# Designing a minibinder against ribosomal protein uS7

The target is small ribosomal subunit protein uS7.

Target sequence: MSDVTVRDPGLKRYICLKSMFLPHTEGRHEHKRFGKAEVPIVERLVNHLMKVGKNQGKKLMAMSIVKNAFEIIHLRTKQNPVQVLVEAIENAAPREETTRIAYGGIVYHQSVDVSPQRRVDLALRWITEGARLAAFGSPRSIEECLAEEIILAAEGNPRSYAISRKDEMERIAMASR

Starting binder sequence: GEAERLFERVKELAREYAREFGDEETAERIVRLGRRLYRRYGEKGLRLLIKHLEEDPEMISVPLDHMERILDEQEAAQ

Structure prediction before any mutation:
Amino acid sequence: MSDVTVRDPGLKRYICLKSMFLPHTEGRHEHKRFGKAEVPIVERLVNHLMKVGKNQGKKLMAMSIVKNAFEIIHLRTKQNPVQVLVEAIENAAPREETTRIAYGGIVYHQSVDVSPQRRVDLALRWITEGARLAAFGSPRSIEECLAEEIILAAEGNPRSYAISRKDEMERIAMASR
Amino acid sequence: GEAERLFERVKELAREYAREFGDEETAERIVRLGRRLYRRYGEKGLRLLIKHLEEDPEMISVPLDHMERILDEQEAAQ
């Protein structure tokens, strides 16, 4: 953790590098300004891997999946897996998106900046979505698919689902200018 | 049955896509992909496609590309 850096200054305050401790609930996150930014980034990844809000038992399974994926990332890249994850998030975090405006029955699309908190949330969402899609119907485990998605996104590789989603969102936003 | 209902939903979503975005080619691609997913994965494949179409139709090309790659890779591995 101490040797991990966030290179994008606009995301630095929104990527928490604190260690994830057990029991995590002792440090229950209170609602404040930047509340999500105080949740360790690895815990945020775990939460995105779960389907939102339903089962406590699934959090322990998701924690195991992330731990195993990190071992795979380390073995394949010889790097700190948290650093690789941070790089994946920075590369997959879109800067612009479109919003729909309806006027007189005509739909217009307008380009807007993506807030830093939403940038991190979108990157994590697409990383976990891409991993699950790659695991669909495949003999590969979700751990392997998550590790691969994170590595590809950290490289900026267009085979990454998250990079593809980020590029498409920004392409659509640019066309809407 | 259920498969028919799911496939009718895919067709409905494809028509809505064509109407909203003016892209008949992608709408046809959606229906063709639905057939491939059903053949390989049954109803589960149709539910996967429907989920992505309902959640974010504007960016549907990205999940379509990835689903097609998964199917192509599975076929090549035989």
């Amino acid at each position: 953790m101490s040797d991990v850096t966030v290179r994008d200054p606009g995301l630095k305050r929104y990527i928490c590098l604190k260690s994830m401790f057990l029991p995590h609930t002792e440090g229950r996150h209170e609602h404040k300004r930047f509340g999500k930014a105080e949740v360790p980034i690895v815990e945020r990844l775990v939460n995105h891997l779960m389907k939102v809000g339903k089962n406590q038992g699934k959090k322990l399974m998701a924690m195991s999946i992330v731990k195993n994926a990190f071992e795979i990332i380390h073995l394949r890249t010889k790097q700190n897996p948290v650093q690789v994850l941070v790089e994946a998030i920075e590369n997959a975090a879109p800067r612009e998106e479109t919003t729909r405006i309806a006027y007189g029955g005509i739909v217009y699309h307008q380009s807007v900046d993506v807030s830093p908190q939403r940038r991190v949330d979108l990157a994590l969402r697409w990383i976990t979505e891409g991993a699950r899609l790659a695991a669909f119907g495949s003999p590969r485990s979700i751990e392997e698919c998550l590790a691969e998605e994170i590595i590809l996104a950290a490289e900026g590789n267009p085979r990454s689902y998250a990079i593809s989603r980020k590029d498409e969102m920004e392409r659509i936003a640019m066309a809407s200018r | 049955g259920e498969a028919e209902r799911l496939f009718e939903r895919v067709k409905e979503l494809a028509r809505e896509y064509a109407r909203e975005f003016g892209d008949e080619e992608t709408a046809e691609r959606i229906v063709r992909l639905g057939r491939r997913l059903y053949r390989r994965y049954g109803e589960k494949g149709l539910r996967l496609l429907i989920k992505h179409l309902e959640e974010d139709p504007e960016m549907i090309s990205v999940p379509l590309d990835h689903m097609e790659r998964i199917l192509d890779e599975q076929e090549a591995a035989q």

All structures and binding effects described here come from computation rather than measurement.

## The binder's loop and neighbouring helices

The first mutant carries M59E, S61N, H66E and R69D, and its modelled interaction is much weaker than that of the starting binder, which serves as the reference. In the reference, the binder's loop residue M59 lies against target R165, E168 and M169. On binder helix 4, S61 grazes target E168, H66 meets L133 and Y161, and R69 sits beside the similarly charged R159. The mutant has no reliable predicted placement, so its contacts are unknown, although a glutamate at 59 could plausibly be repelled by E168.

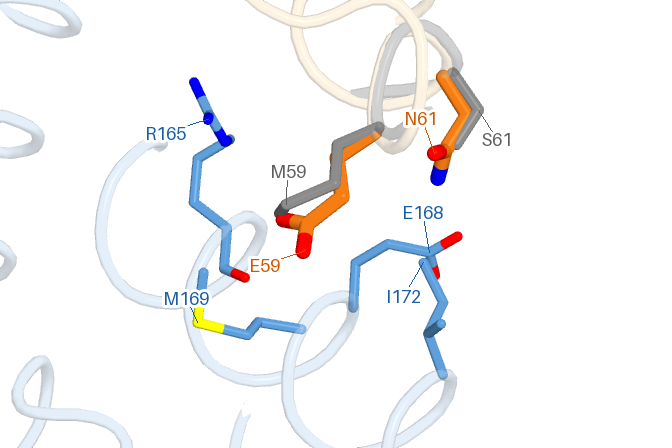
M59E and S61N are laid onto the reference pose near target R165, E168, M169 and I172, with old side chains gray, new ones orange and target residues blue. In every panel, a dashed line is a polar contact in that particular model; the text follows the consensus of the predictions, so the two can differ.

Combining K44F with M59K also makes the modelled interaction far weaker. K44, on binder helix 3, originally rests against target F136. A phenylalanine might seem a natural partner for that ring, but no dependable complex emerges to show such a pairing. The lysine at 59 meanwhile puts a positive charge where methionine touched target R165. Either mutation could be responsible.

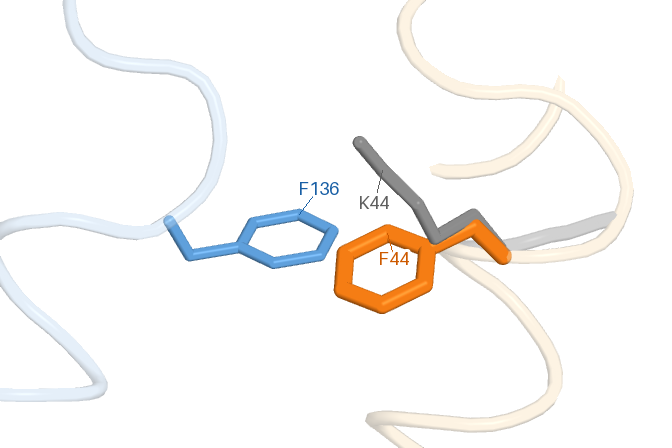
K44F is superimposed on the reference pose beside target F136.

With D56A, M59E, V62T and E73L, the modelled interaction weakens sharply. The mutations remove the acidic partners of two salt bridges, from binder D56 to target R165 and from binder E73 to target R159. Threonine also brings a hydroxyl to the spot where V62 nestles among target Y161, S164, R165 and E168. These are possible costs only, since the mutant's position is uncertain.

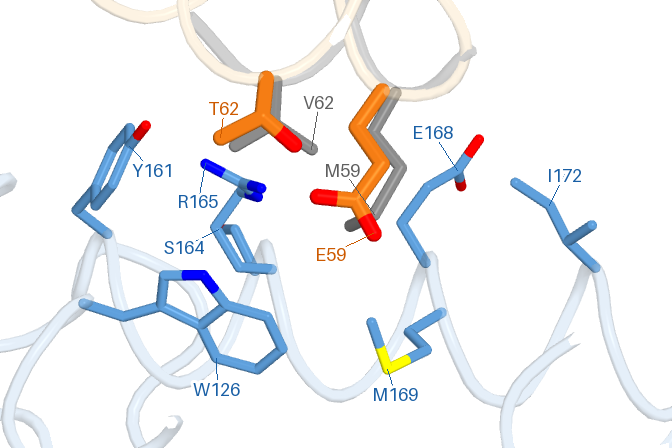
V62T and M59E are overlaid on the reference pose near target Y161, S164, R165, E168 and M169.

The mutant E20W, Y41L, R69W, Q74F gives a much weaker modelled interaction. In the reference, Y41 on binder helix 2 covers target F136 and G137, Q74 skims G137, S138 and P139, R69 touches R159, and E20 has no consistent partner. Losing the flat ring at 41 may matter, but with three aromatic side chains added elsewhere and no trustworthy placement, the cause stays open.

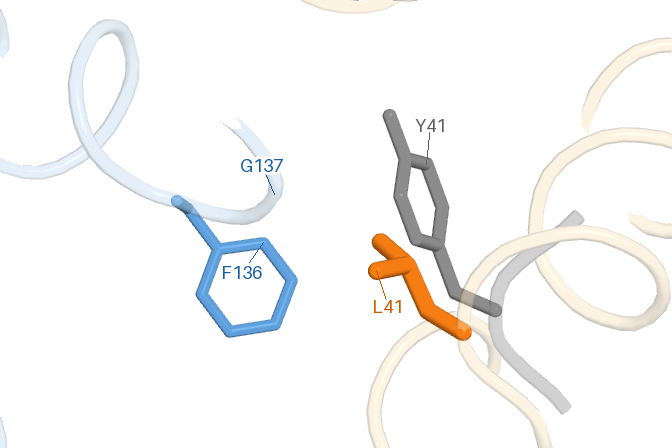
Y41L appears beside target F136 and G137.

K44W, M59R, V62I and Q74T together weaken the modelled interaction greatly. The first three enlarge side chains that already touch the target, at F136 and along the helix bearing R165 and E168. The new contacts cannot be established. Both acidic and basic replacements of binder M59 have now accompanied large losses, which suggests a preference for a neutral residue, though none is tested alone.

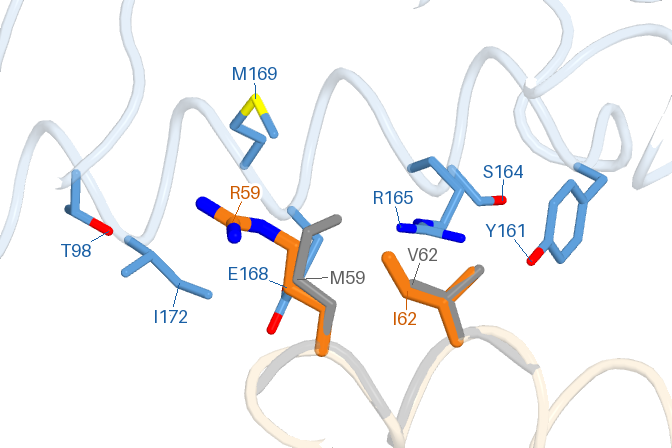
M59R and V62I are placed on the reference pose near target Y161, R165, E168 and M169.

For H52V with V62H, the modelled interaction is again far weaker, and the starting binder remains the reference. Binder H52 only brushes target Y161, whereas V62 fits against Y161, S164, R165 and E168. The mutant cannot be positioned with confidence, but a reasonable inference is that the larger, polar histidine suits the valine's site poorly.

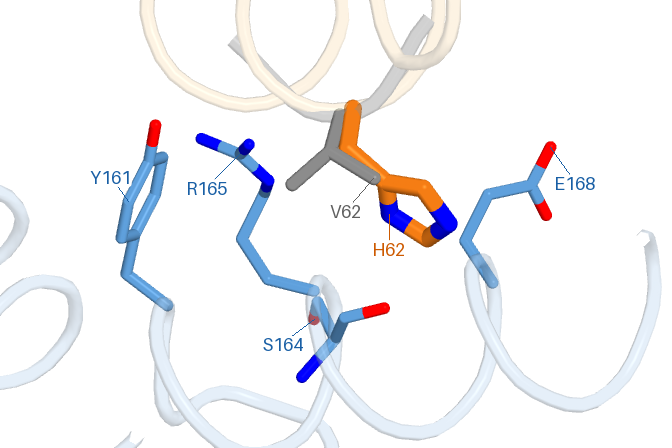
V62H is laid onto the reference pose among target Y161, S164, R165 and E168.

## The target loop around F136

The pair K44S and Q74R makes the modelled interaction stronger. Serine at binder position 44 keeps the contact with target F136. Where Q74 only skimmed the target loop, R74 hydrogen bonds to the backbone of A134, F136 and G137 and leans on S138. Arginine's long reach and several hydrogen bond donors suit the carbonyl groups often exposed where a helix ends, which may explain the gain. Elsewhere, binder S61 and H66 acquire hydrogen bonds to target E168 and S164, respectively. Both mutations pass into the new reference.

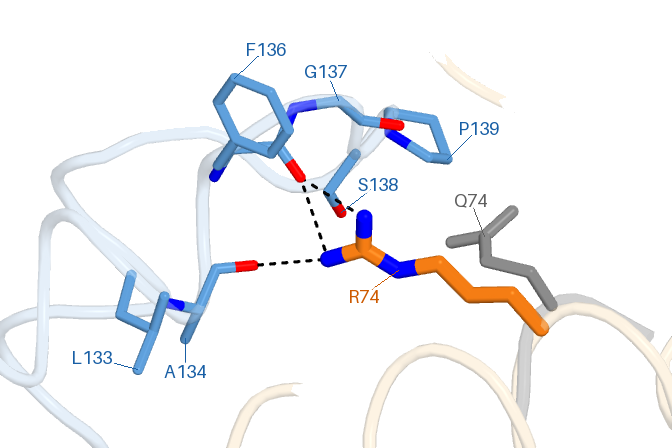
Q74R is shown with target A134, F136, G137 and S138.

Introducing Y41I, D56P, M59F and I70L leaves the modelled interaction much weaker. The binder gives up the ring facing target F136 and G137 and the salt bridge to R165, and it reshapes the side chain at 70 that touches L133. Proline also restricts the binder loop, while phenylalanine is less adaptable than methionine. Without a credible placement, these effects cannot be separated.

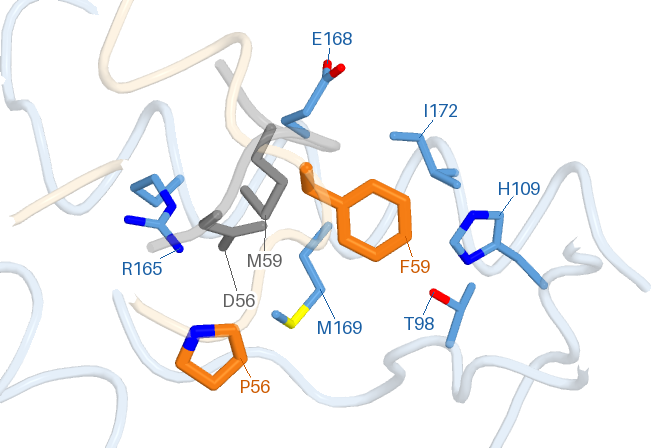
M59F and D56P appear with target R165, E168, M169 and I172.

With S44R, H52F, S61R and I70R, the modelled interaction strengthens. Binder I70 simply touched target L133, but R70 hydrogen bonds to the backbone of L133, A134 and F136. It takes over the last two from binder R74, which keeps its bond to G137. R61 replaces a hydrogen bond to target E168 with a salt bridge, despite lying near the positive R171. F52 settles against target E129 and L133, and R44 stays on F136. Binder F21 also gains contact with target H109, while binder L48 leaves L133. The credit belongs to the group, and all four mutations join the reference.

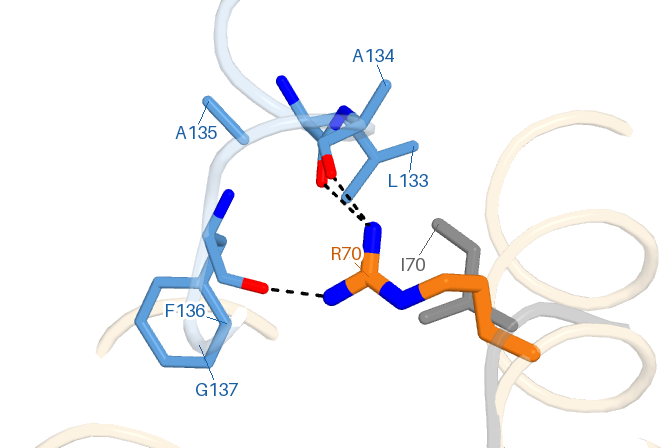
I70R is shown against target L133, A134, A135, F136 and G137.

R44F and R74Y produce a far weaker modelled interaction. Binder F44 touches target F136 just as arginine did, gaining no new partner. Y74 loses the hydrogen bond to the backbone of target G137 and finds no lasting contact in return. The visible loss is therefore at 74, although every mutant with an aromatic residue at 44 has also fared badly.

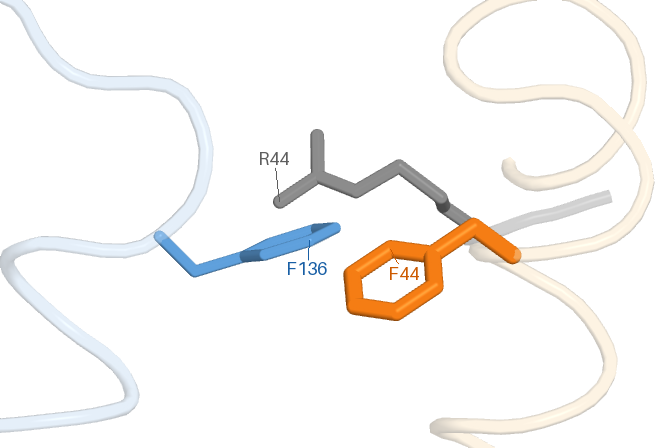
R44F appears next to target F136.

## The target helix around R165 and the adjacent strands

The mutations D56N and E58D make the modelled interaction weaker. Binder N56 exchanges the salt bridge with target R165 for hydrogen bonds to R125 and R165. Binder E58 had hydrogen bonded to target T98 and rested on I172, but the shorter aspartate hardly reaches T98. Nearby, binder M59 shifts from target R165 to I172, and the backbone of binder E55 bonds to target R125. These new contacts apparently fail to repay the lost charge and reach.

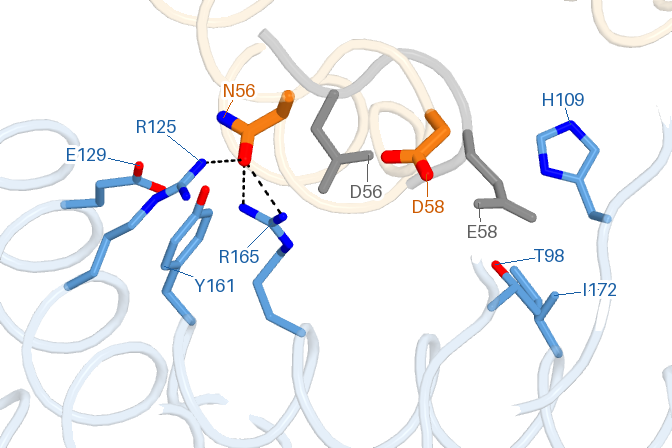
D56N and E58D are shown with target T98, R125, R165 and I172.

When L48W, V62S, R70I and E73Q are combined, the modelled interaction becomes much weaker. Some contacts are added: binder W48 reaches target L133 as well as F136, and S62 hydrogen bonds to E168 and the backbone of S164. However, S62 no longer touches target Y161, I70 cannot make arginine's hydrogen bonds, and binder R61 loses its salt bridge. Binder R74 recovers its bonds to target A134 and F136, but F21 parts from H109 and F52 from L133. Extra hydrogen bonds in one place evidently need not offset losses across an interface.

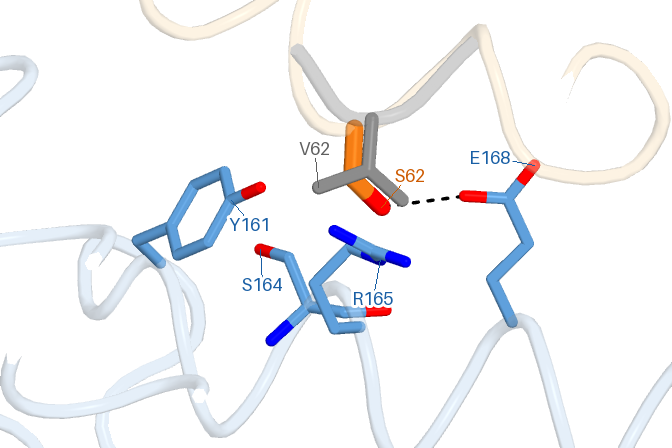
V62S sits among target Y161, S164, R165 and E168.

A large weakening of the modelled interaction follows from F21T, E58Y, H66V and R70W. Binder T21 loses target H109, and Y58 moves from T98 and I172 to R100 and H109. V66 touches target L133 but gives up Y161 and the hydrogen bond to S164. W70 lies on target F136 and G137 without bonding to their backbone, suggesting that bulk is a poor substitute for arginine's donors.

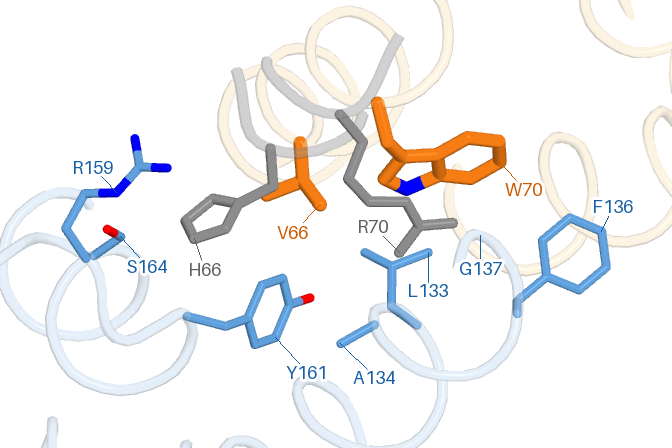
R70W and H66V appear with target L133, F136, G137, Y161 and S164.

## The surface between target L133 and Y161

The mutant Y41W, F52H, M59Q, H66F has a stronger modelled interaction. Binder F66 forgoes histidine's hydrogen bond but spreads across target L133, R159, S160, Y161 and S164, spanning two target helices. Q59 preserves methionine's contacts and adds a hydrogen bond to target R165 while remaining neutral and flexible. H52 leaves target L133 and hydrogen bonds to E129, and W41 keeps a ring against F136 and G137. Binder L48 also regains L133, and D56 now lies against its salt bridge partner R165. No single mutation is isolated, and all four enter the reference.

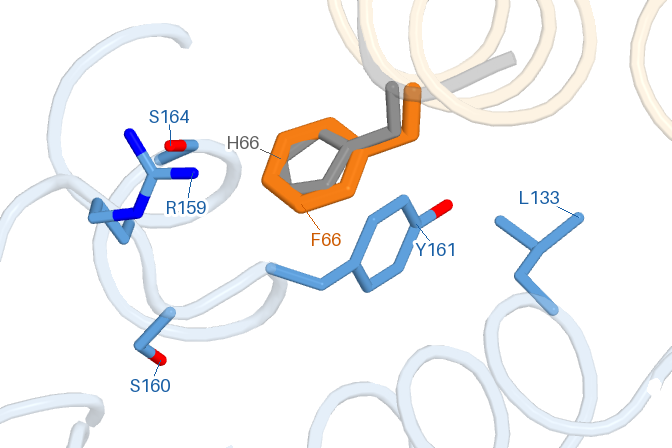
H66F is shown with target L133, R159, S160, Y161 and S164.

With E20L, E55H, F66L and E73M, the modelled interaction gets far weaker. Binder L66 retains only target L133 from phenylalanine's broad footprint. In the current reference, E20 on binder helix 1 forms a salt bridge with target R100, hydrogen bonds to H109 and touches V107, all of which leucine loses. H55 removes a negative charge near target E129, but neither it nor M73 makes a stable contact. The losses at 20 and 66 are the likeliest causes.

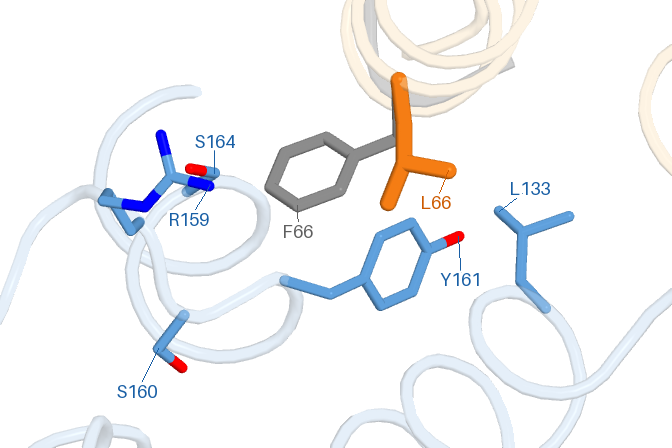
F66L appears with target L133, R159, S160, Y161 and S164.

Making W41Y, Q59M, R61K and R70H weakens the modelled interaction. Binder Y41 touches the same target residues as tryptophan, but M59 drops the hydrogen bond to R165. K61 loses the salt bridge to target E168 while staying near R171, and H70 bonds only to the backbone of F136. The thinner set of polar contacts probably accounts for the decline.

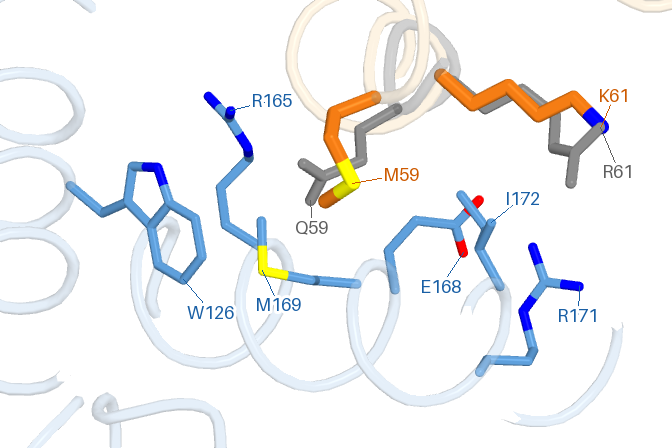
Q59M and R61K are shown near target R165, E168, M169 and R171.

## The interface as a whole

The best design carries Y41W, K44R, M59Q, S61R, H66F, I70R and Q74R, with position 52 back at its original histidine. Its modelled interaction is much stronger than the starting binder's, and its interface is predicted with confidence.

Final binder sequence: GEAERLFERVKELAREYAREFGDEETAERIVRLGRRLYRRWGERGLRLLIKHLEEDPEQIRVPLDFMERRLDEREAAQ

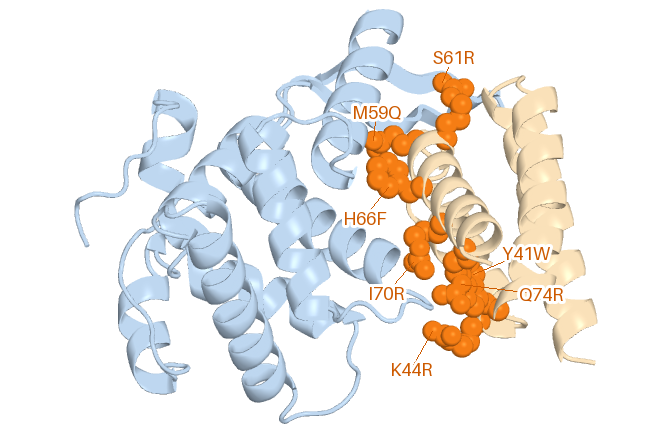
The final complex shows the target in pale blue and the binder in pale orange, with side chains that differ from the start as orange spheres.

The predictions favor a binder that offers long hydrogen bond donors to the target backbone from L133 to G137, with arginine at both 70 and 74. Around them, they favor an aromatic ring at 41 against target F136 and G137, nonpolar L48 and M67 on L133, and phenylalanine at 66 spanning L133 and Y161.

Along the target helix bearing R165 and E168, the preferred binder residues are aspartate at 56, a neutral, flexible glutamine at 59, arginine at 61 and a compact valine at 62. Glutamates at 20 and 58 reach the target's strands, and histidine at 52 pairs with target E129.

The predictions argue against a charge or a ring at binder position 59, aromatics at 44, aliphatic residues at 41 or 66, and replacement of D56, V62, R70 or R74. Because every mutant changes several positions, each preference is an inference from combinations, best supported where contacts and repeated outcomes agree.